The binder covers a patch of strands and loops on a secreted protein from Nonomuraea, where tryptophans lie alongside arginines and asparagines. The binder itself is a helical minibinder of 73 residues.

Target sequence: MKLRHFAAASAAIALALVTASATPASAGSSTCWLNGDATCTSGSVPATKGYIIAKLAGDVKGTVWDTINNVSVGSFSCDRTTRPCVKTISGLTHRYKIIVKADWDNIWNNGWGSVQDA

Starting binder: SEKYAPPMPFFRRVFRRLMREIREAGGGRGKRRAKAKARRFIRDWFDNLIAAADEEEARVARRMKRAYLRRVA

The two are predicted to dock like this:
Amino acid sequence: MKLRHFAAASAAIALALVTASATPASAGSSTCWLNGDATCTSGSVPATKGYIIAKLAGDVKGTVWDTINNVSVGSFSCDRTTRPCVKTISGLTHRYKIIVKADWDNIWNNGWGSVQDA
Amino acid sequence: SEKYAPPMPFFRRVFRRLMREIREAGGGRGKRRAKAKARRFIRDWFDNLIAAADEEEARVARRMKRAYLRRVA
């Protein structure tokens, strides 16, 4: 499988990257891929600069969620004609995740969403 | 940070099913429709991958996208 080489190489590189671990403890993005499931939820990231950059790709909706106060701070929709859709949410001080849901006509449940401490 | 490749088992499962549909189409219009469906999936999946990728990863993904589209052509 052609992409299997990249996945295997990525796994080997990921071990080296984890060992070298340049990733900060508060680093800074989390992505979830639907991969055939109707929903996915990312990990959380802090808003260390007072804002979060949220992204979506595919026929999906996303809700950015404050994990400390347990409330939504914004939501938006994307479709396959725009890759990625981007929303910046300001005035934030906590940790945030994104919950991604496939739209009803997303027949393969394909797409992703991310939150990024920019 | 971001994952460089989403699970390839998902792509492989759908691609194999779509290639089977092309082989089993009776010809003419049915085969053309099956190919169009496969091309649409390949474009959609790889465009989602490319949108998550850095420049080097995107170059590899575009090359793979073209290769899979050629297999369906």

Every structure and verdict here reflects a computer prediction of the interface, not a laboratory measurement. Each candidate is built from the best design so far and compared with it.

## Candidate 1: R17E

Problem: Binder Arg17, in helix 1, only grazes target Trp108. Would R17E strengthen the grip?

Solution: Yes, predicted binding strengthens, and R17E is kept. Glu17 has no lasting target contact and the binder shifts, so contacts do not explain the gain.

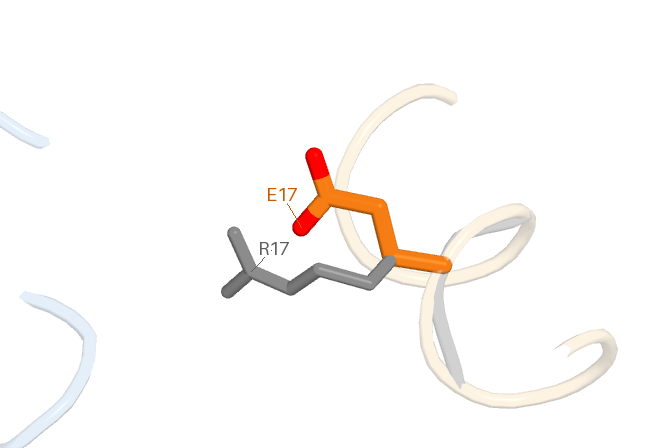
R17E, with the old side chain gray and the new one orange; target residues, blue in other close-ups, are too distant to appear. Only one of the repeated predictions is pictured each time, with dashes for its possible hydrogen bonds; the text counts only contacts that most of the models share.

## Candidate 2: D44R

Problem: Binder Asp44, in helix 2, forms a salt bridge with target Arg83 and a hydrogen bond with Asn110. How does D44R affect the favourability of binding?

Solution: It drops sharply in the prediction, leaving no reliable placement. Arginine probably turns attraction to Arg83 into repulsion.

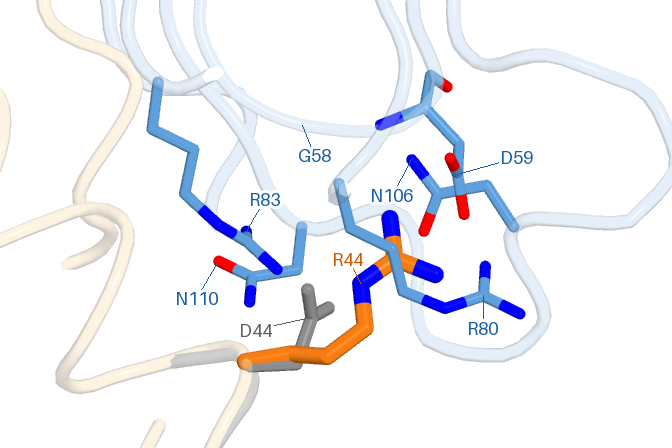
D44R near target Arg80, Arg83 and Asn110.

## Candidate 3: D44N

Problem: D44N replaces that same partner of target Arg83 and Asn110 with a neutral amide. Does the variant gain or lose affinity?

Solution: It loses much of its predicted affinity, and its position becomes uncertain. Asparagine is close to aspartate in size, which suggests that the negative charge matters.

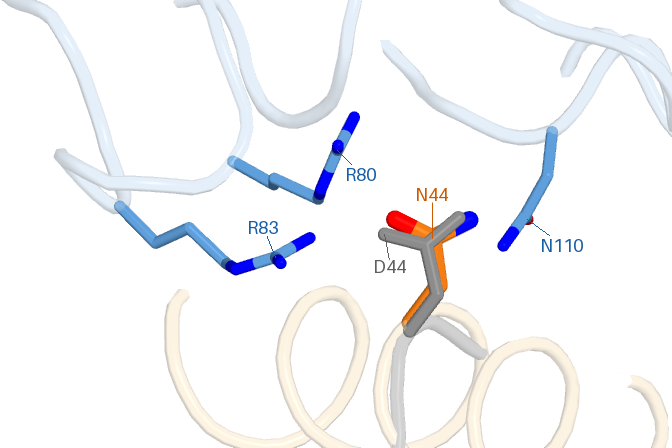
D44N beside target Arg80, Arg83 and Asn110.

## Candidate 4: A52R

Problem: Binder Ala52, in helix 2, rests on target Trp112. Is A52R a help, a hindrance or neither?

Solution: A major hindrance to predicted binding, with no convincing arrangement found. A long, charged side chain may fit poorly here.

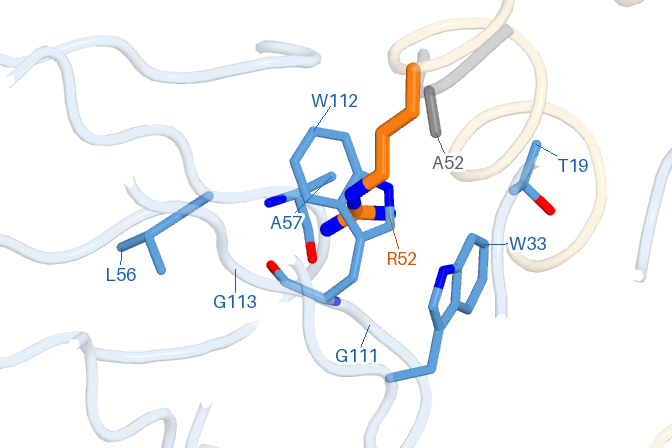
A52R near target Trp33, Ala57 and Trp112.

## Candidate 5: L18R

Problem: Binder Leu18, in helix 1, lies against target Trp108. Would L18R tighten the grip?

Solution: No, the modelled grip is far weaker, and the binder cannot be placed reliably. The charge may disrupt hydrophobic packing at Trp108 or within the binder.

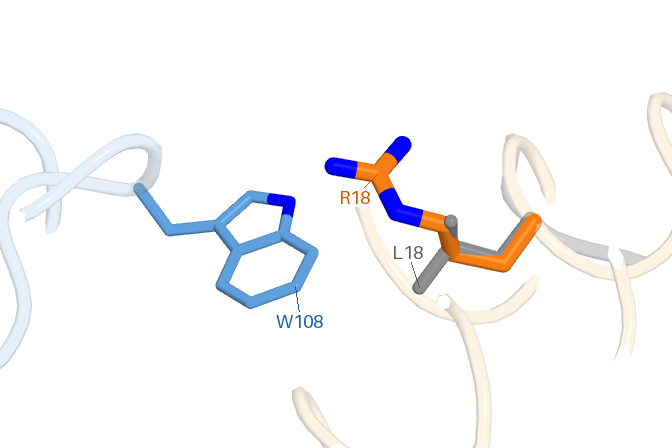
L18R beside target Trp108.

## Candidate 6: N48L

Problem: Binder Asn48, in helix 2, touches target Trp33 and Ala57 and hydrogen-bonds with Gly58, Arg83, Asn110 and Trp112. What does N48L do to the favourability of binding?

Solution: It is essentially unaffected in the prediction, so Asn48 stays. Leucine keeps only the backbone bond to Trp112 but packs more broadly, while neighbouring binder residues lose contacts with Arg83. Added packing may offset the lost polar interactions.

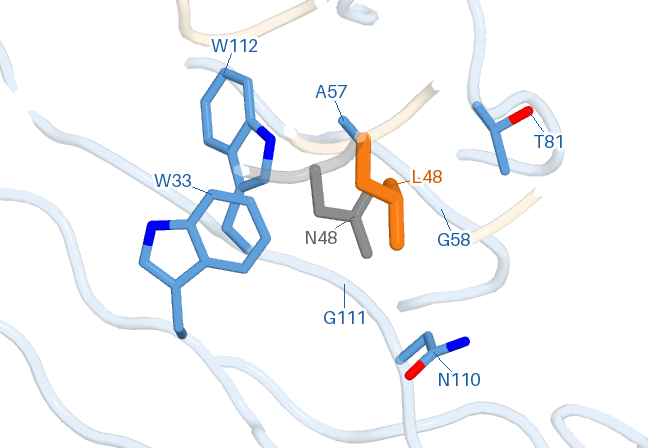
N48L among target Trp33, Ala57, Asn110 and Trp112.

## Candidate 7: A52M

Problem: A52M lengthens the binder side chain resting on target Trp112. Tell me whether affinity rises or falls.

Solution: Neither; predicted affinity is about the same, and Ala52 stays. Methionine touches target Trp33 as well as Trp112, suggesting that arginine's difficulty is charge more than length.

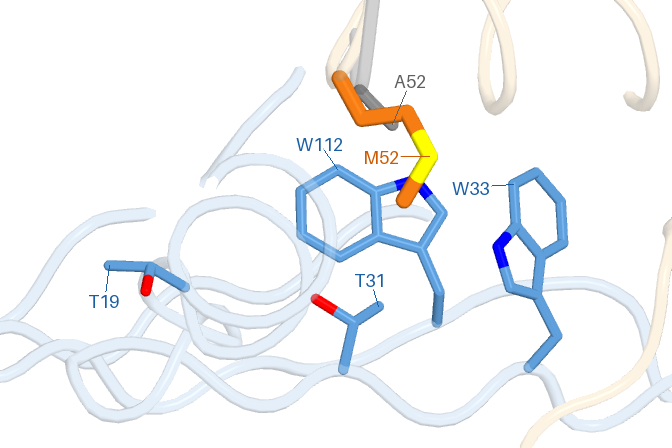
A52M with target Trp33 and Trp112.

## Candidate 8: L49I

Problem: Binder Leu49, in helix 2, leans on target Trp33. What is your verdict on L49I?

Solution: A large hindrance to computed binding. Isoleucine still meets Trp33, so the contacts give no clear cause. Branching near the backbone may disturb the helix or its seating.

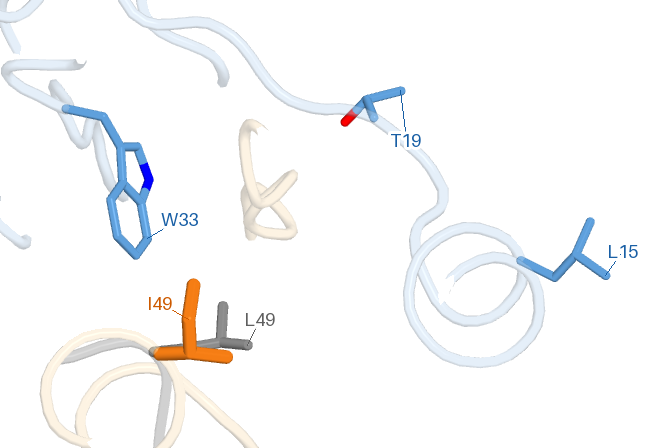
L49I beside target Trp33.

## Candidate 9: F10Y

Problem: Binder Phe10, in helix 1, nestles against target Asn35, Gly36 and Trp108. Would F10Y strengthen binding?

Solution: No, predicted binding weakens greatly, with no dependable placement. The added hydroxyl may be hard to accommodate between these loops.

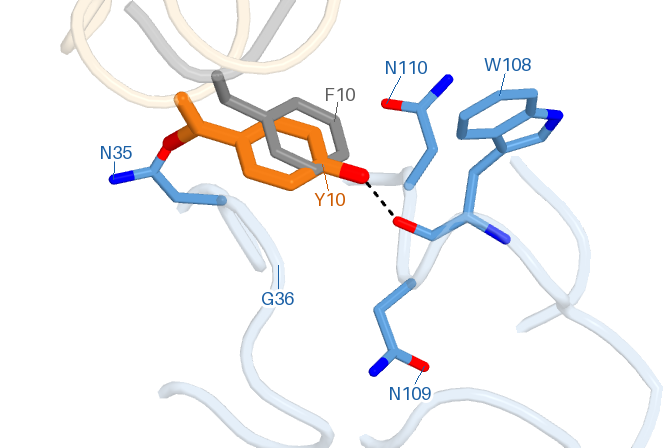
F10Y among target Asn35, Gly36 and Trp108.

## Candidate 10: E57L

Problem: Binder Glu57, in helix 3, has no consistent target partner. How does E57L change the favourability of binding?

Solution: It goes up in the prediction, and E57L is kept. Leu57 reaches target Leu17, in the hydrophobic N-terminal stretch, which probably suits leucine better than glutamate.

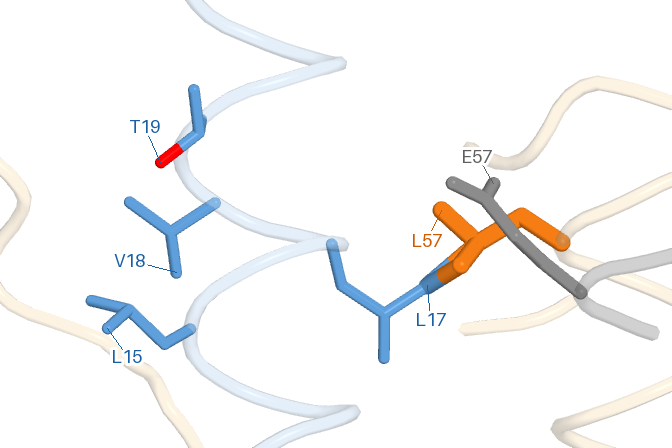
E57L near target Leu15, Leu17 and Val18.

## Candidate 11: A67L

Problem: Binder Ala67, in helix 3, also lacks a steady target partner. Does A67L gain or lose affinity?

Solution: Neither; expected affinity hardly moves, and Ala67 stays. Binder Met8 now meets target Leu17, but Leu67 itself finds no partner, which may be why it adds little.

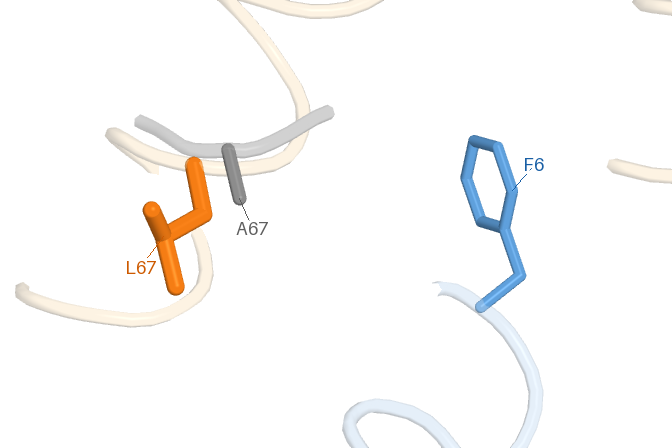
A67L with target Phe6.

## Candidate 12: A51V

Problem: Binder Ala51, in helix 2, sits against target Arg83. Does A51V help or hinder?

Solution: It hinders predicted binding, although valine adds contacts with target Pro84 and Trp112. Its branched shape may suit the helix less well or nudge the binder aside.

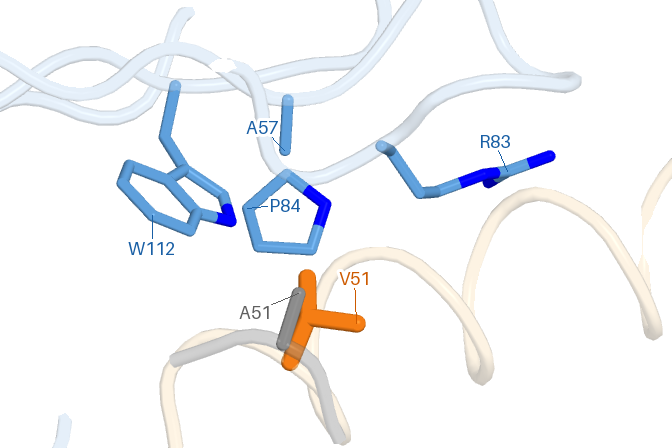
A51V beside target Arg83, Pro84 and Trp112.

## Candidate 13: F10Y and R71N

Problem: Binder Phe10 touches target Asn35, Gly36 and Trp108, while binder Arg71, in helix 3, has no stable target contact. Would F10Y with R71N improve the grip?

Solution: No, the predicted grip weakens. Tyr10 hydrogen-bonds to target Asn110 and the Trp108 backbone, and Asn71 brushes target Phe6. However, binder positions 10 and 14 stop packing against Trp108, which may outweigh the new bonds. Neither mutation's share is isolated.

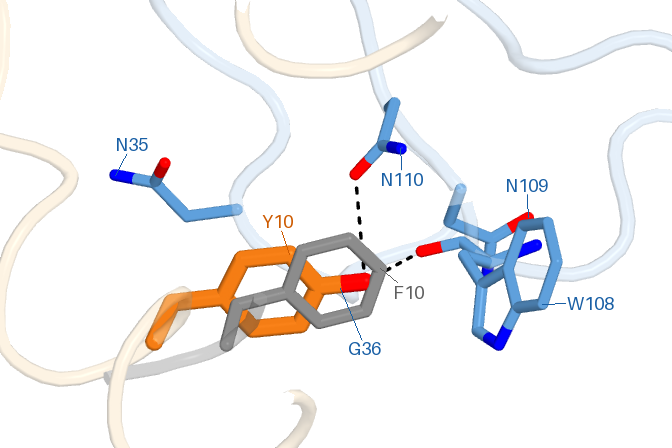
F10Y with target Asn35, Trp108 and Asn110.

## Candidate 14: M8S

Problem: Binder Met8, in helix 1, contacts target Ala14. How is the favourability of binding affected by M8S?

Solution: It falls steeply in the prediction. Serine loses that contact, and binder Val14 and Asn48 also lose contacts as the binder moves. Methionine's hydrophobic reach may help hold the orientation.

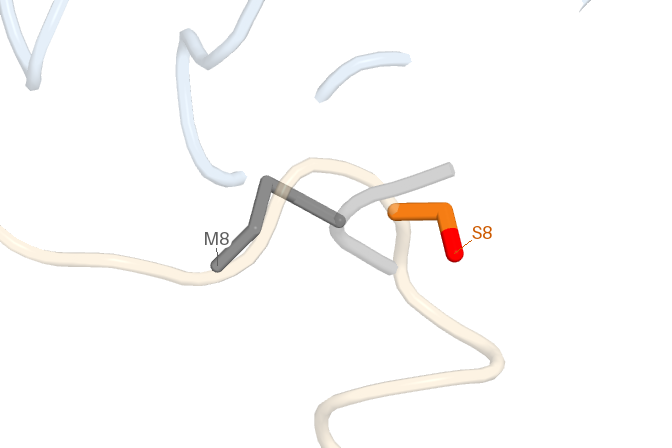
M8S, with no target residue near enough to draw.

## Candidate 15: F41Q

Problem: Binder Phe41, in helix 2, presses on target Trp108. Tell me whether F41Q gains or loses affinity.

Solution: It loses predicted affinity heavily, and no trustworthy arrangement emerges. A polar amide probably cannot replace the ring's packing against tryptophan.

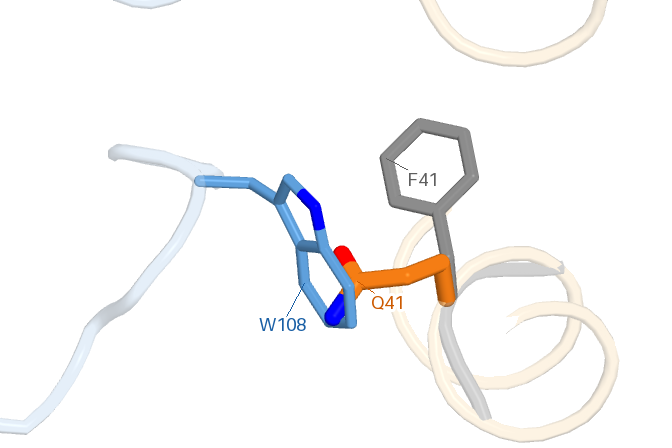
F41Q beside target Trp108.

## Candidate 16: P7Q and W45F

Problem: Binder Pro7, in helix 1, touches target Val18, and binder Trp45, in helix 2, skims target Asn110. Are P7Q and W45F together a help or a hindrance?

Solution: A help to predicted binding, and both are kept. Gln7 lies on target Trp33, while Phe45 still only skims Asn110. Binder Asp44 gains a salt bridge with target Arg80, though binder Asn48 loses its bond to Gly58. The new contacts may explain the gain, but neither mutation can be credited alone.

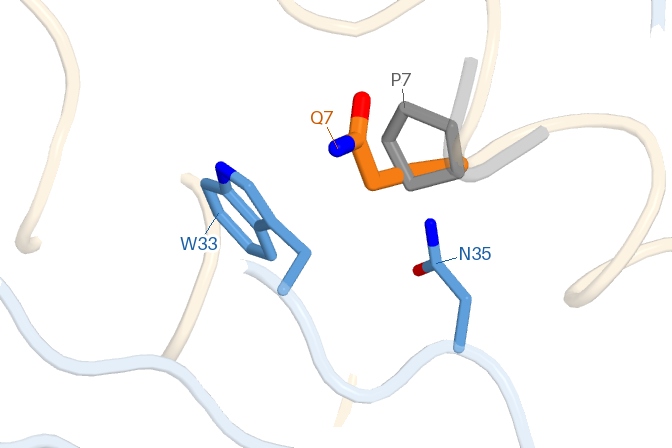
P7Q near target Trp33 and Asn35.

## Candidate 17: P9R

Problem: Binder Pro9, in helix 1, makes no sustained target contact. Would P9R strengthen the grip?

Solution: Yes, modelled binding strengthens, and P9R is kept. Arg9 has no steady partner either, but binder Tyr4 and Arg40 now meet target Trp33 and Trp108 respectively, and Asn48 regains its bond to target Gly58. Removing proline may let the helix settle better.

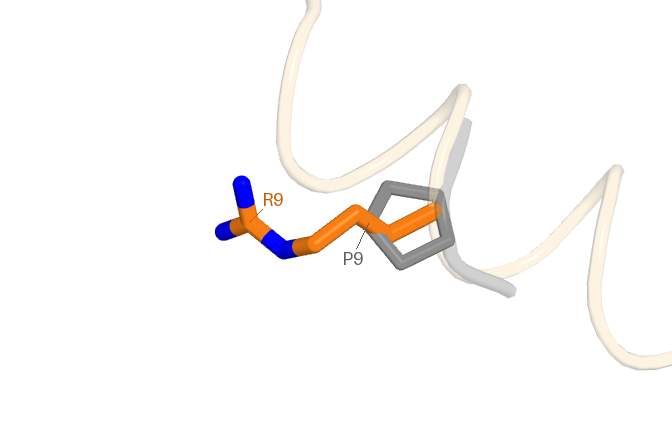
P9R, with no target residue close enough to show.

## Candidate 18: F41I

Problem: F41I replaces the binder ring lying on target Trp108 with a branched hydrophobic side chain. What happens to the favourability of binding?

Solution: It goes down in the prediction, so Phe41 stays. Isoleucine still touches Trp108 and binder Phe45 joins it, but binder Lys37 and Arg40 let go. The flat ring probably organises this packing better.

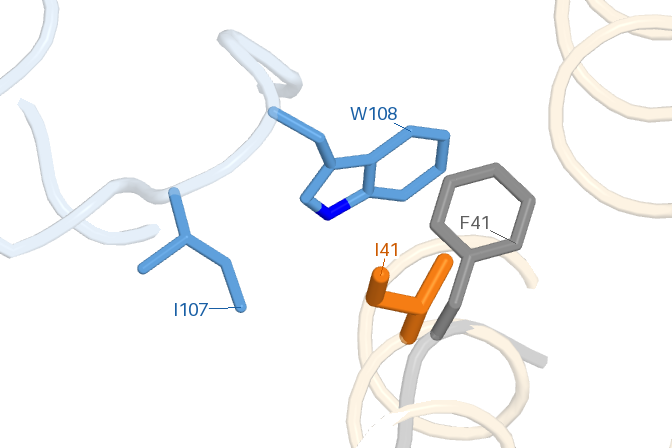
F41I beside target Ile107 and Trp108.

## The final design

The best design is candidate 17, carrying P7Q, P9R, R17E, W45F and E57L. It is predicted to bind far better than the start, with a confidently modelled interface.

Final sequence: SEKYAPQMRFFRRVFRELMREIREAGGGRGKRRAKAKARRFIRDFFDNLIAAADEELARVARRMKRAYLRRVA

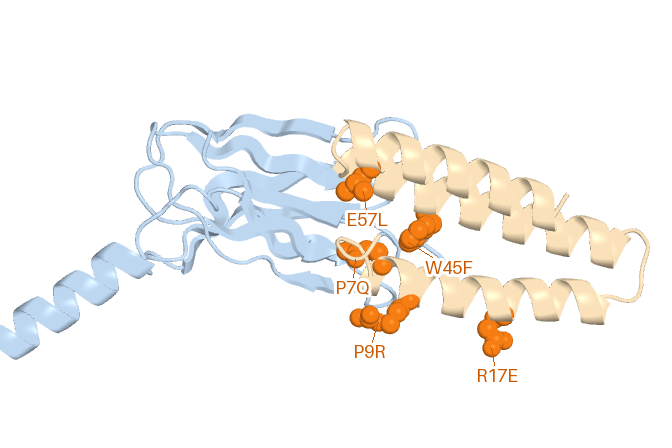
The final complex, with the target pale blue, the binder pale orange and the mutated side chains as orange spheres.

## What this target wants

The predictions favour hydrophobic cover for the target's tryptophans. Binder Phe10, Val14 and Phe41 meet Trp108, Leu49 meets Trp33, and Ala52 meets Trp33 and Trp112. Phenylalanine is preferred at 10 and 41 and leucine at 49, while 52 accepts alanine or methionine. Met8, Leu18 and Leu57 also fare better than the polar alternatives tried.

They also favour a negative charge at binder position 44, facing target Arg80 and Arg83, with binder Asp47 also pairing with Arg83. Position 48 can use either asparagine's hydrogen bonds or leucine's packing.

In the binder, the predictions argue against losing the charge at 44, arginine at 18 or 52, tyrosine at 10, and branching next to the backbone at 41, 49 or 51, even when such changes add contacts.